Reading substitutions in a minibinder for a LuxR family regulator

The binder covers a patch of helices and loops on a LuxR family regulatory protein from Pseudomonadota, where leucines and a tyrosine lie among charged side chains and exposed backbone groups. It meets this surface mainly with its second and fourth helices. All structures and effects described here come from computer predictions of the interface, not from measurements.

Target sequence: MIVNISDNAHSHEKRLTPALYRLLEACLEKKTTNTKVLAAHLCRSPATIRTEFQRVLAFMDAHCRYEALRAAEENGLIRRKRR

Starting binder, 94 residues: MSEEEEREIDEFIEELAKSDASLESLIYRLFDKVSETVDPREMSERTARRIVNKFLRKLRGPSRRDKRRLARLFLRLYRDYKRYFREYAEEEAQ

A model of the two together, with the target as the first chain:
């Protein structure tokens, strides 16, 4: 079965929650997908970071954190910061 | 890479080698574990190659040709990961 977000109200996530958005933005800010670095940066437990990434992978239909992050950027769900 | 990080990855490799998922899926899961445990940007390509080869040596079914293909997939993910963040850092500095 082919499933996409717009056609399936019962997908793993209907939209990114604020917490998942912040996780993906933190990856860009810290330039990493490392759980311990992100947990320290976001003041969350490593277990919480792992759980949130599982949700991100499901939402983006991605095979790994890198793929999910890249897909989110390409779909306009997060944006690179400029200075 | 620390001894603790290496031990964590080695333990994951042992469990991953027992999985019945597709070979490509196993490589993605290995890369994901590495990218969550260490920072691939600070890991040398030699270390990345050592990790994937350690995993592939535990697989008994795949041919040598298949193992080379899987190693290339892992190393492509590793190189793409490093390039992605390098390019972002360059854009941020502009």
């Amino acid at each position: 079965m082919i499933v996409n977000i717009s056609d399936n109200a019962h997908s793993h996530e209907k939209r990114l929650t604020p917490a998942l958005y912040r996780l993906l933005e933190a990856c860009l800010e810290k330039k990493t997908t490392n759980t311990k670095v992100l947990a320290a940066h976001l003041c969350r437990s490593p277990a919480t970071i792992r759980t949130e990434f599982q949700r991100v992978l499901a939402f983006m239909d991605a095979h790994c954190r890198y793929e999910a992050l890249r897909a989110a950027e390409e779909n306009g769900l997060i944006r690179r910061k400029r200075r | 890479m620390s001894e603790e990080e290496e031990r964590e990855i080695d333990e994951f490799i042992e469990e991953l080698a027992k999985s019945d998922a597709s070979l490509e899926s196993l490589i993605y899961r290995l890369f994901d574990k590495v990218s969550e445990t260490v920072d691939p940007r600070e890991m040398s390509e030699r270390t990345a190659r050592r990790i994937v080869n350690k995993f592939l040596r535990k697989l008994r079914g795949p041919s040598r040709r298949d193992k080379r293909r899987l190693a290339r997939l892992f190393l492509r993910l590793y190189r793409d990961y490093k390039r992605y963040f390098r390019e972002y850092a360059e854009e941020e500095a502009q």

Each variant alters the current lead, which at first is the starting binder. Substitutions carry forward only when a variant takes over the lead.

Q: Binder Phe31, in helix 2, grazes target Cys64 and Tyr66. What does Phe31 to Ile do?

A: The variant comes out behind in the prediction. Ile rests against target Cys64 but no longer reaches Tyr66, so the longer aromatic side chain may bridge this spot better.

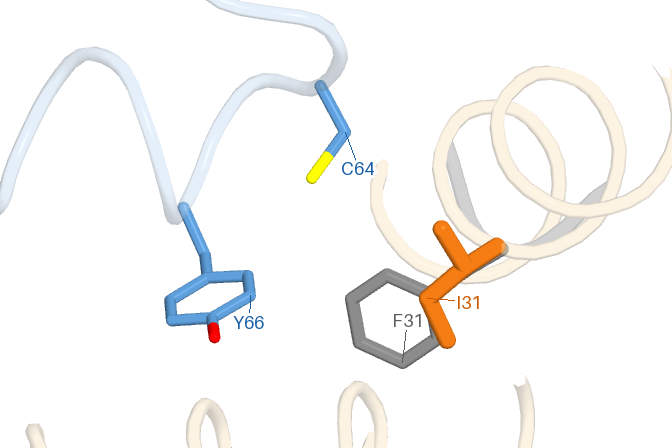
Phe31 to Ile beside target Cys64 and Tyr66, with the old side chain gray, the new one orange and target residues blue. In every panel, a dashed line is a polar contact in that particular model; the text counts only contacts that most of the models share.

Q: Binder Asp32, in helix 2, touches target Cys64 and hydrogen bonds to the backbone of Arg65. How does Asp32 to Met fare?

A: Predicted affinity falls sharply. Met contacts target Leu57, Cys64 and Arg65, but the hydrogen bond is gone, and nonpolar contact apparently cannot replace it.

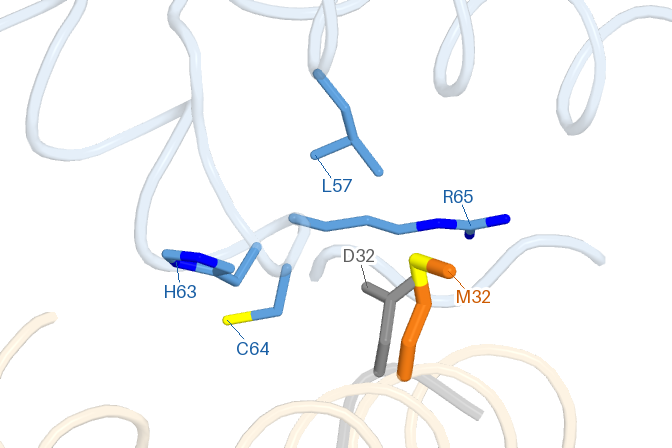
Asp32 to Met, with target Leu57, His63, Cys64 and Arg65.

Q: In binder helix 4, Tyr84 lies against target Leu28, Tyr66, Leu69 and Arg70 and hydrogen bonds to Glu73, while binder Ala89 touches target Lys31. What follows from Tyr84 to Leu with Ala89 to Leu?

A: The pair is predicted to destabilize the complex greatly. Leu84 keeps only target Tyr66 and Leu69, whereas Leu89 still meets target Lys31. The losses at 84 are the likelier cause, though this variant cannot separate the two substitutions.

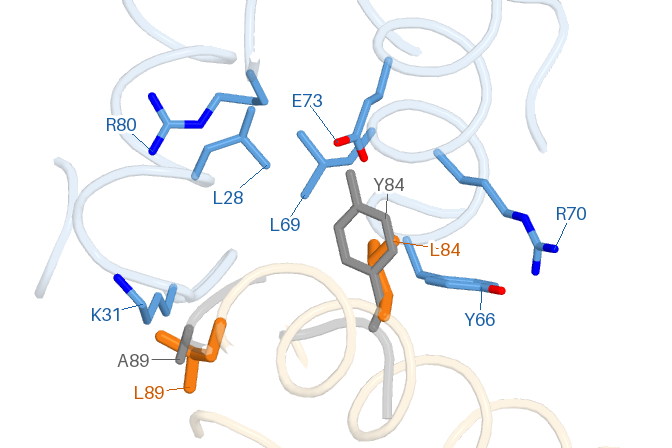
Tyr84 to Leu and Ala89 to Leu, with target Leu28, Lys31, Tyr66, Leu69 and Glu73.

Q: Binder Thr37 ends helix 2, and its backbone hydrogen bonds to target Asn34. What about Thr37 to Val?

A: Predicted affinity rises, and Val37 enters the current lead. The backbone bond remains, and neighboring binder Glu36 now presses against target Arg50. Exchanging a hydroxyl for a methyl may subtly reseat the helix end.

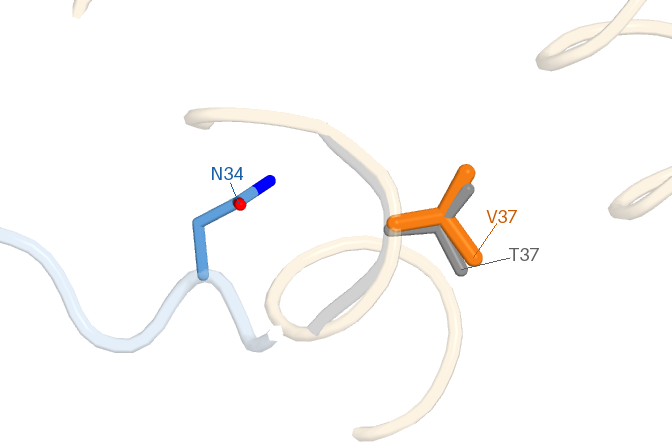
Thr37 to Val, with target Asn34.

Q: Binder Val37 has that same backbone bond to target Asn34. Does Val37 to Tyr matter?

A: The prediction hardly moves, so Val stays. Tyr keeps the bond, although the backbones of binder Glu36 and Val38 lose theirs to target Asn34. The ring finds no new partner.

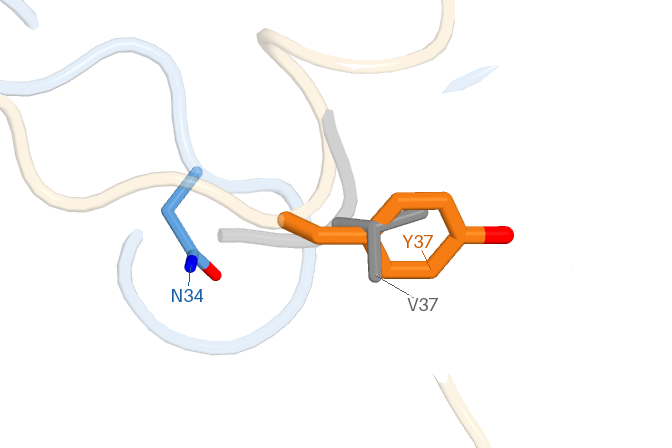
Val37 to Tyr, with target Asn34.

Q: Binder Arg41, in a loop, leans on target Lys31, and binder Tyr84 spans the patch from target Leu28 to Glu73. What do Arg41 to Asn and Tyr84 to Leu do together?

A: This variant lands far behind in the prediction. Asn41 hydrogen bonds to the backbone of target Lys31, while Leu84 again loses target Leu28, Arg70 and Glu73. Suspicion falls on Leu84, shared with the earlier pair, but Asn41 may contribute.

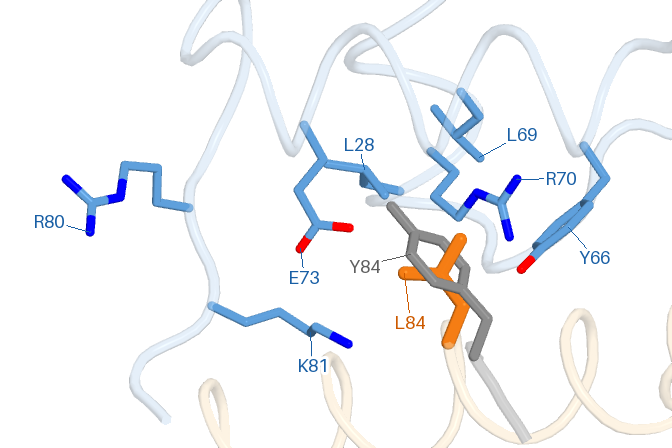
Tyr84 to Leu, with target Leu28, Tyr66, Leu69, Arg70 and Glu73.

Q: Binder Glu36, in helix 2, forms salt bridges with target Arg50 and Arg65, and its backbone bonds to target Asn34 and Thr35. How does Glu36 to Trp fare?

A: Predicted affinity is about unchanged, and Glu stays. Trp gives up the salt bridges but lies against both arginines and keeps the backbone bonds, suggesting that the charge is dispensable.

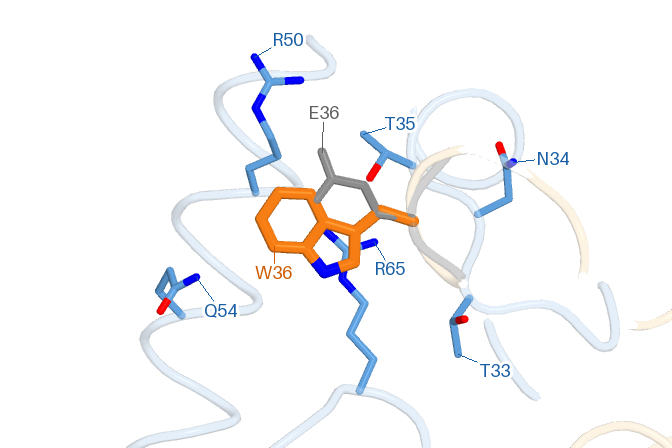
Glu36 to Trp, with target Asn34, Thr35, Arg50 and Arg65.

Q: Binder Ser25, in helix 2, has no lasting target contact. Binder Tyr88, in helix 4, touches target Leu28, Lys31 and Arg80 and bonds to the backbone of Lys81. What comes of Ser25 to Arg with Tyr88 to Ile?

A: The pair comes out ahead in the prediction, and both join the current lead. Arg25 brushes target His63, Ile88 touches only target Arg80, and binder Arg41 stops leaning on target Lys31. These contacts do not explain the gain, and neither substitution can be credited alone.

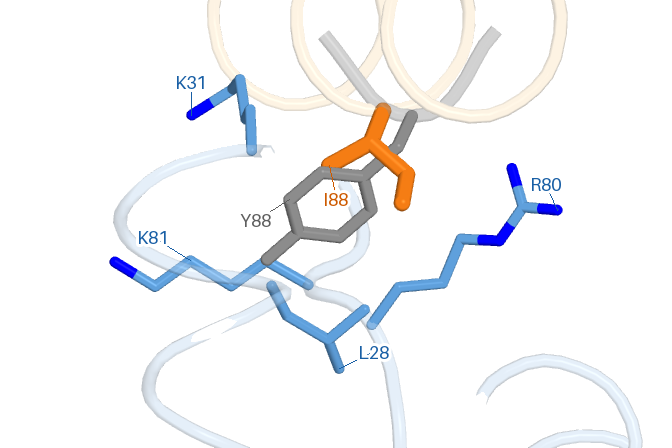
Tyr88 to Ile, with target Leu28, Lys31, Arg80 and Lys81.

Q: Binder Glu36 still pairs with target Arg50 and Arg65 and bonds backbone to backbone with Thr35. What does Glu36 to Leu do?

A: Predicted affinity drops steeply. Leu touches target Arg65 and makes a backbone bond to Asn34, but loses Arg50, the salt bridges and the Thr35 bond. Since Trp managed without charge, losing the Thr35 bond may be what matters.

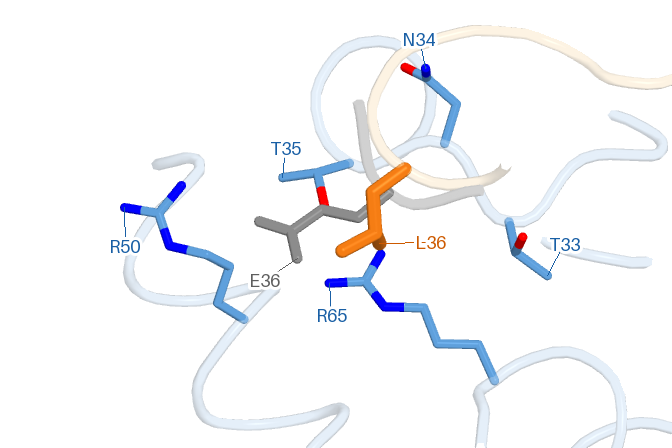
Glu36 to Leu, with target Asn34, Thr35, Arg50 and Arg65.

Q: Binder Ala89 touches target Lys31. What happens with Ala89 to Leu alone?

A: It ties with the current lead in the prediction and is not kept. Leu simply touches the same lysine. Although the lead has since changed, this points to Leu84 as the trouble in their earlier pairing.

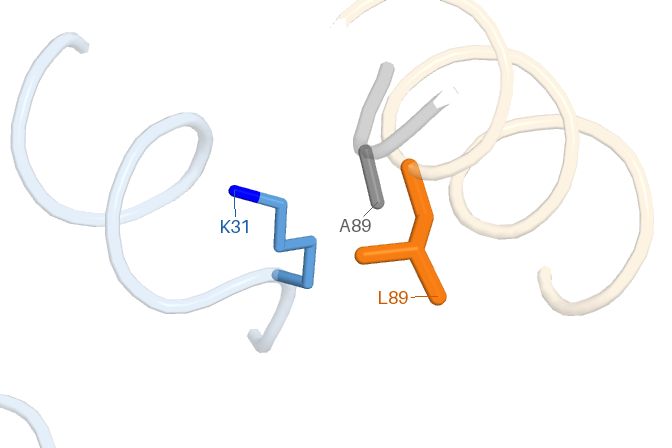
Ala89 to Leu, with target Lys31.

Q: Binder Val38, in the loop after helix 2, bonds through its backbone to target Asn34. What about Val38 to Ala?

A: The substitution is predicted to stabilize the complex and joins the current lead. Its backbone bond persists, while binder Phe31 settles against target Tyr66, binder Asp32 gains a salt bridge to target Arg65, and binder Ser35 gains a backbone bond to target Asn34. A smaller side chain may let helix 2 sit more snugly.

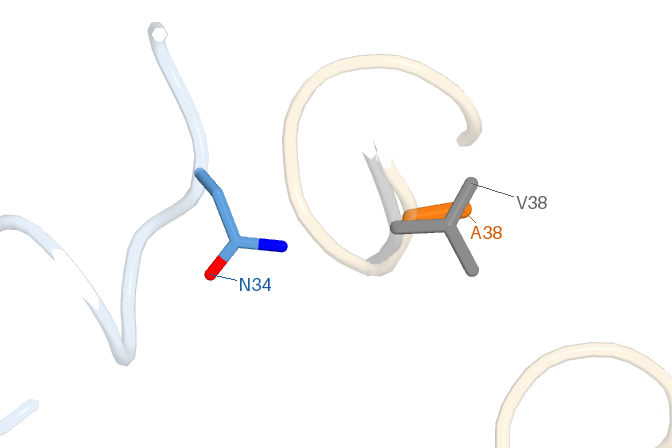
Val38 to Ala, with target Asn34.

Q: Binder Ala89 remains against target Lys31. How does Ala89 to Glu fare?

A: Predicted affinity holds level, so Ala stays. Glu touches the lysine without forming a salt bridge, perhaps because binder Glu92 already supplies one.

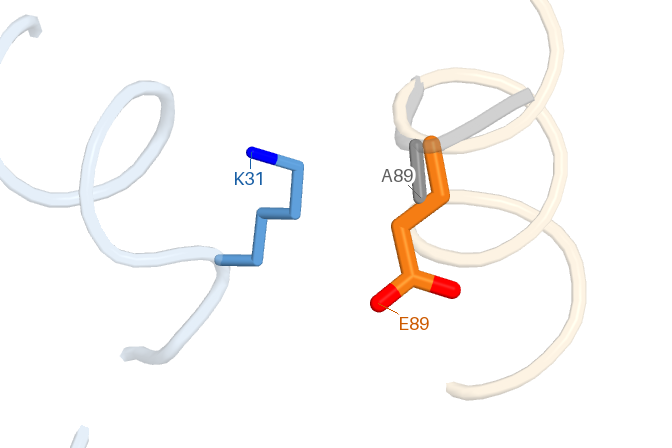
Ala89 to Glu, with target Lys31.

Q: Binder Glu36 now touches target Arg50, forms a salt bridge with Arg65 and bonds to the backbone of Thr35. What follows from Glu36 to Ser?

A: The prediction is much the same, and Glu remains. Ser keeps the target Thr35 bond and touches Arg65, while binder Tyr28 gains contact with target Glu67. Glu, Trp and Ser all preserve the backbone bond that Leu loses, so it plausibly matters more than size or charge.

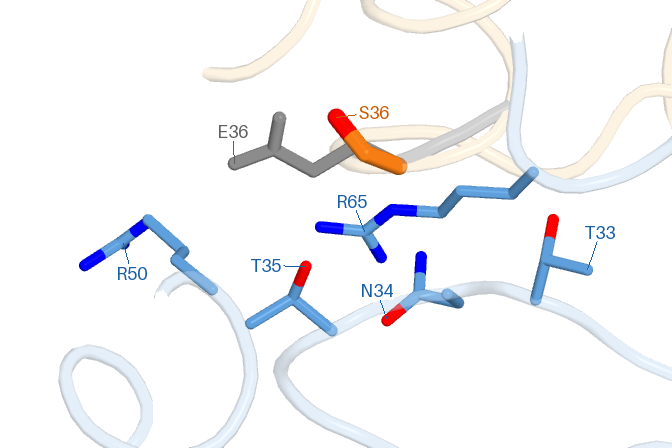
Glu36 to Ser, with target Thr35, Arg50 and Arg65.

Q: Binder Tyr84 covers target Leu28, Tyr66, Leu69 and Arg70 and bonds to Glu73. What does Tyr84 to Arg do?

A: The variant draws level in the prediction, leaving Tyr in place. Arg loses both target leucines and sits near the like charge of Arg70, but keeps Tyr66 and forms a salt bridge with Glu73. That bridge may offset the costs.

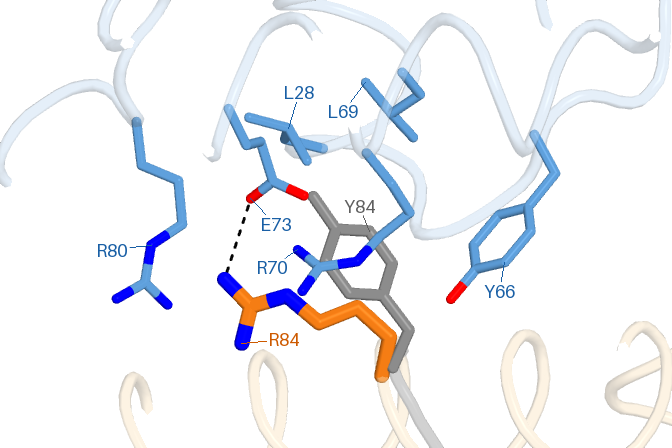
Tyr84 to Arg, with target Leu28, Tyr66, Leu69, Arg70 and Glu73.

Q: Binder Leu26, in helix 2, makes no consistent contact with the target. What about Leu26 to Lys?

A: Predicted affinity barely shifts, and Leu stays. Lys is also out of contact, which probably explains the indifference, although binder Phe31 slips off target Tyr66.

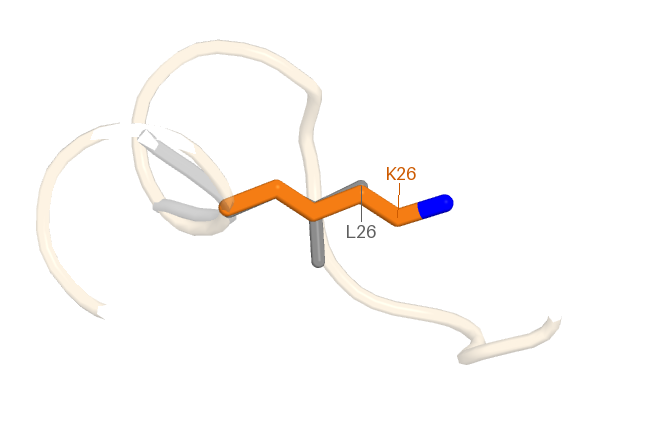
Leu26 to Lys, with no target residue near enough to draw.

Q: Binder Asp32 touches target Cys64 and holds Arg65 through a salt bridge and a bond to its backbone, while binder Ala89 touches target Lys31. What comes of Asp32 to Tyr with Ala89 to Trp?

A: Strong destabilization is predicted. Tyr32 contacts target Leu57, Cys64 and Arg65 without either polar link, and Trp89 still touches target Lys31. Binder Arg25 also loses a hydrogen bond to target His63, while binder Asp39 gains one to target Thr32. The resemblance to Met32 implicates position 32 without clearing Trp89.

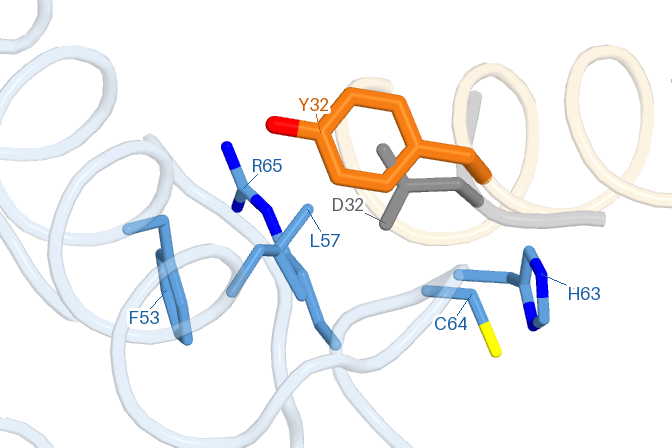
Asp32 to Tyr, with target Phe53, Leu57, His63, Cys64 and Arg65.

Q: Binder Phe31 and Tyr84 both touch target Tyr66, and the Tyr84 hydroxyl bonds to target Glu73. How do Phe31 to Val and Tyr84 to Phe fare together?

A: They come out far behind in the prediction. Val31 touches target Cys64 instead of Tyr66. Phe84 loses target Glu73 but keeps its other neighbors. Hydrogen bonds from binder Arg25 to target His63 and binder Asp80 to target Tyr66 also vanish. Either the missing ring or the missing hydroxyl could be responsible, or both.

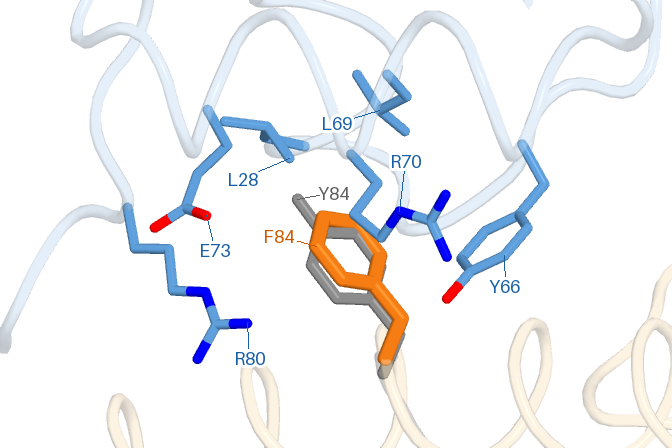
Tyr84 to Phe, with target Leu28, Tyr66, Leu69, Arg70 and Glu73.

Q: Binder Ile88 rests against target Arg80. What does Ile88 to Arg do?

A: Predicted affinity stays about the same, and Ile is retained. Arg gains a salt bridge with target Glu73 but lies against positively charged Arg80, so attraction and repulsion may cancel.

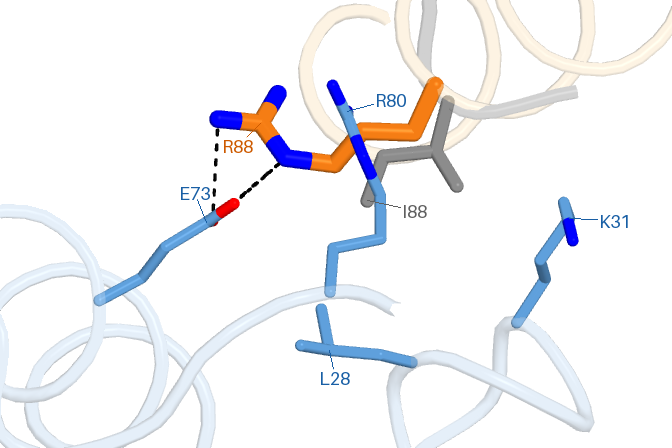
Ile88 to Arg, with target Leu28, Lys31, Glu73 and Arg80.

The best design of the series carries Ser25 to Arg, Thr37 to Val, Val38 to Ala and Tyr88 to Ile. It comes out far ahead of the start in the prediction, with a confidently modelled interface.

Its sequence: MSEEEEREIDEFIEELAKSDASLERLIYRLFDKVSEVADPREMSERTARRIVNKFLRKLRGPSRRDKRRLARLFLRLYRDYKRYFREIAEEEAQ

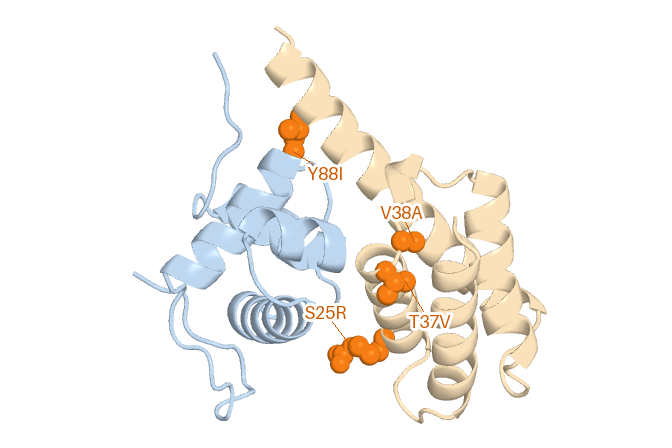
The whole final complex, with the target pale blue, the binder pale orange and side chains that differ from the start as orange spheres.

Along binder helix 2, the predictions favor an aromatic ring at 31 near target Tyr66 and a small acidic residue at 32 for target Arg65. Binder positions 35 to 38 engage target Thr33 to Thr35 largely through backbone bonds. Here Val is preferred to Thr at 37 and Ala to Val at 38, while 36 accepts Glu, Trp or Ser.

Along binder helix 4, they favor a long side chain at 84 whose polar tip reaches target Glu73, as Tyr and Arg do. Position 88 accepts Ile or Arg in designs carrying Arg25, and 89 accepts Ala, Leu or Glu. Binder Tyr81 and Phe85 add aromatic packing, and Glu91 and Glu92 pair with target Arg80 and Lys31, though none of these is varied.

The predictions argue against Ile at 31, bulky uncharged residues at 32, Leu at 36 and probably side chains at 84 that cannot bond to target Glu73. On this surface, they favor preserving the key hydrogen bonds over adding nonpolar bulk.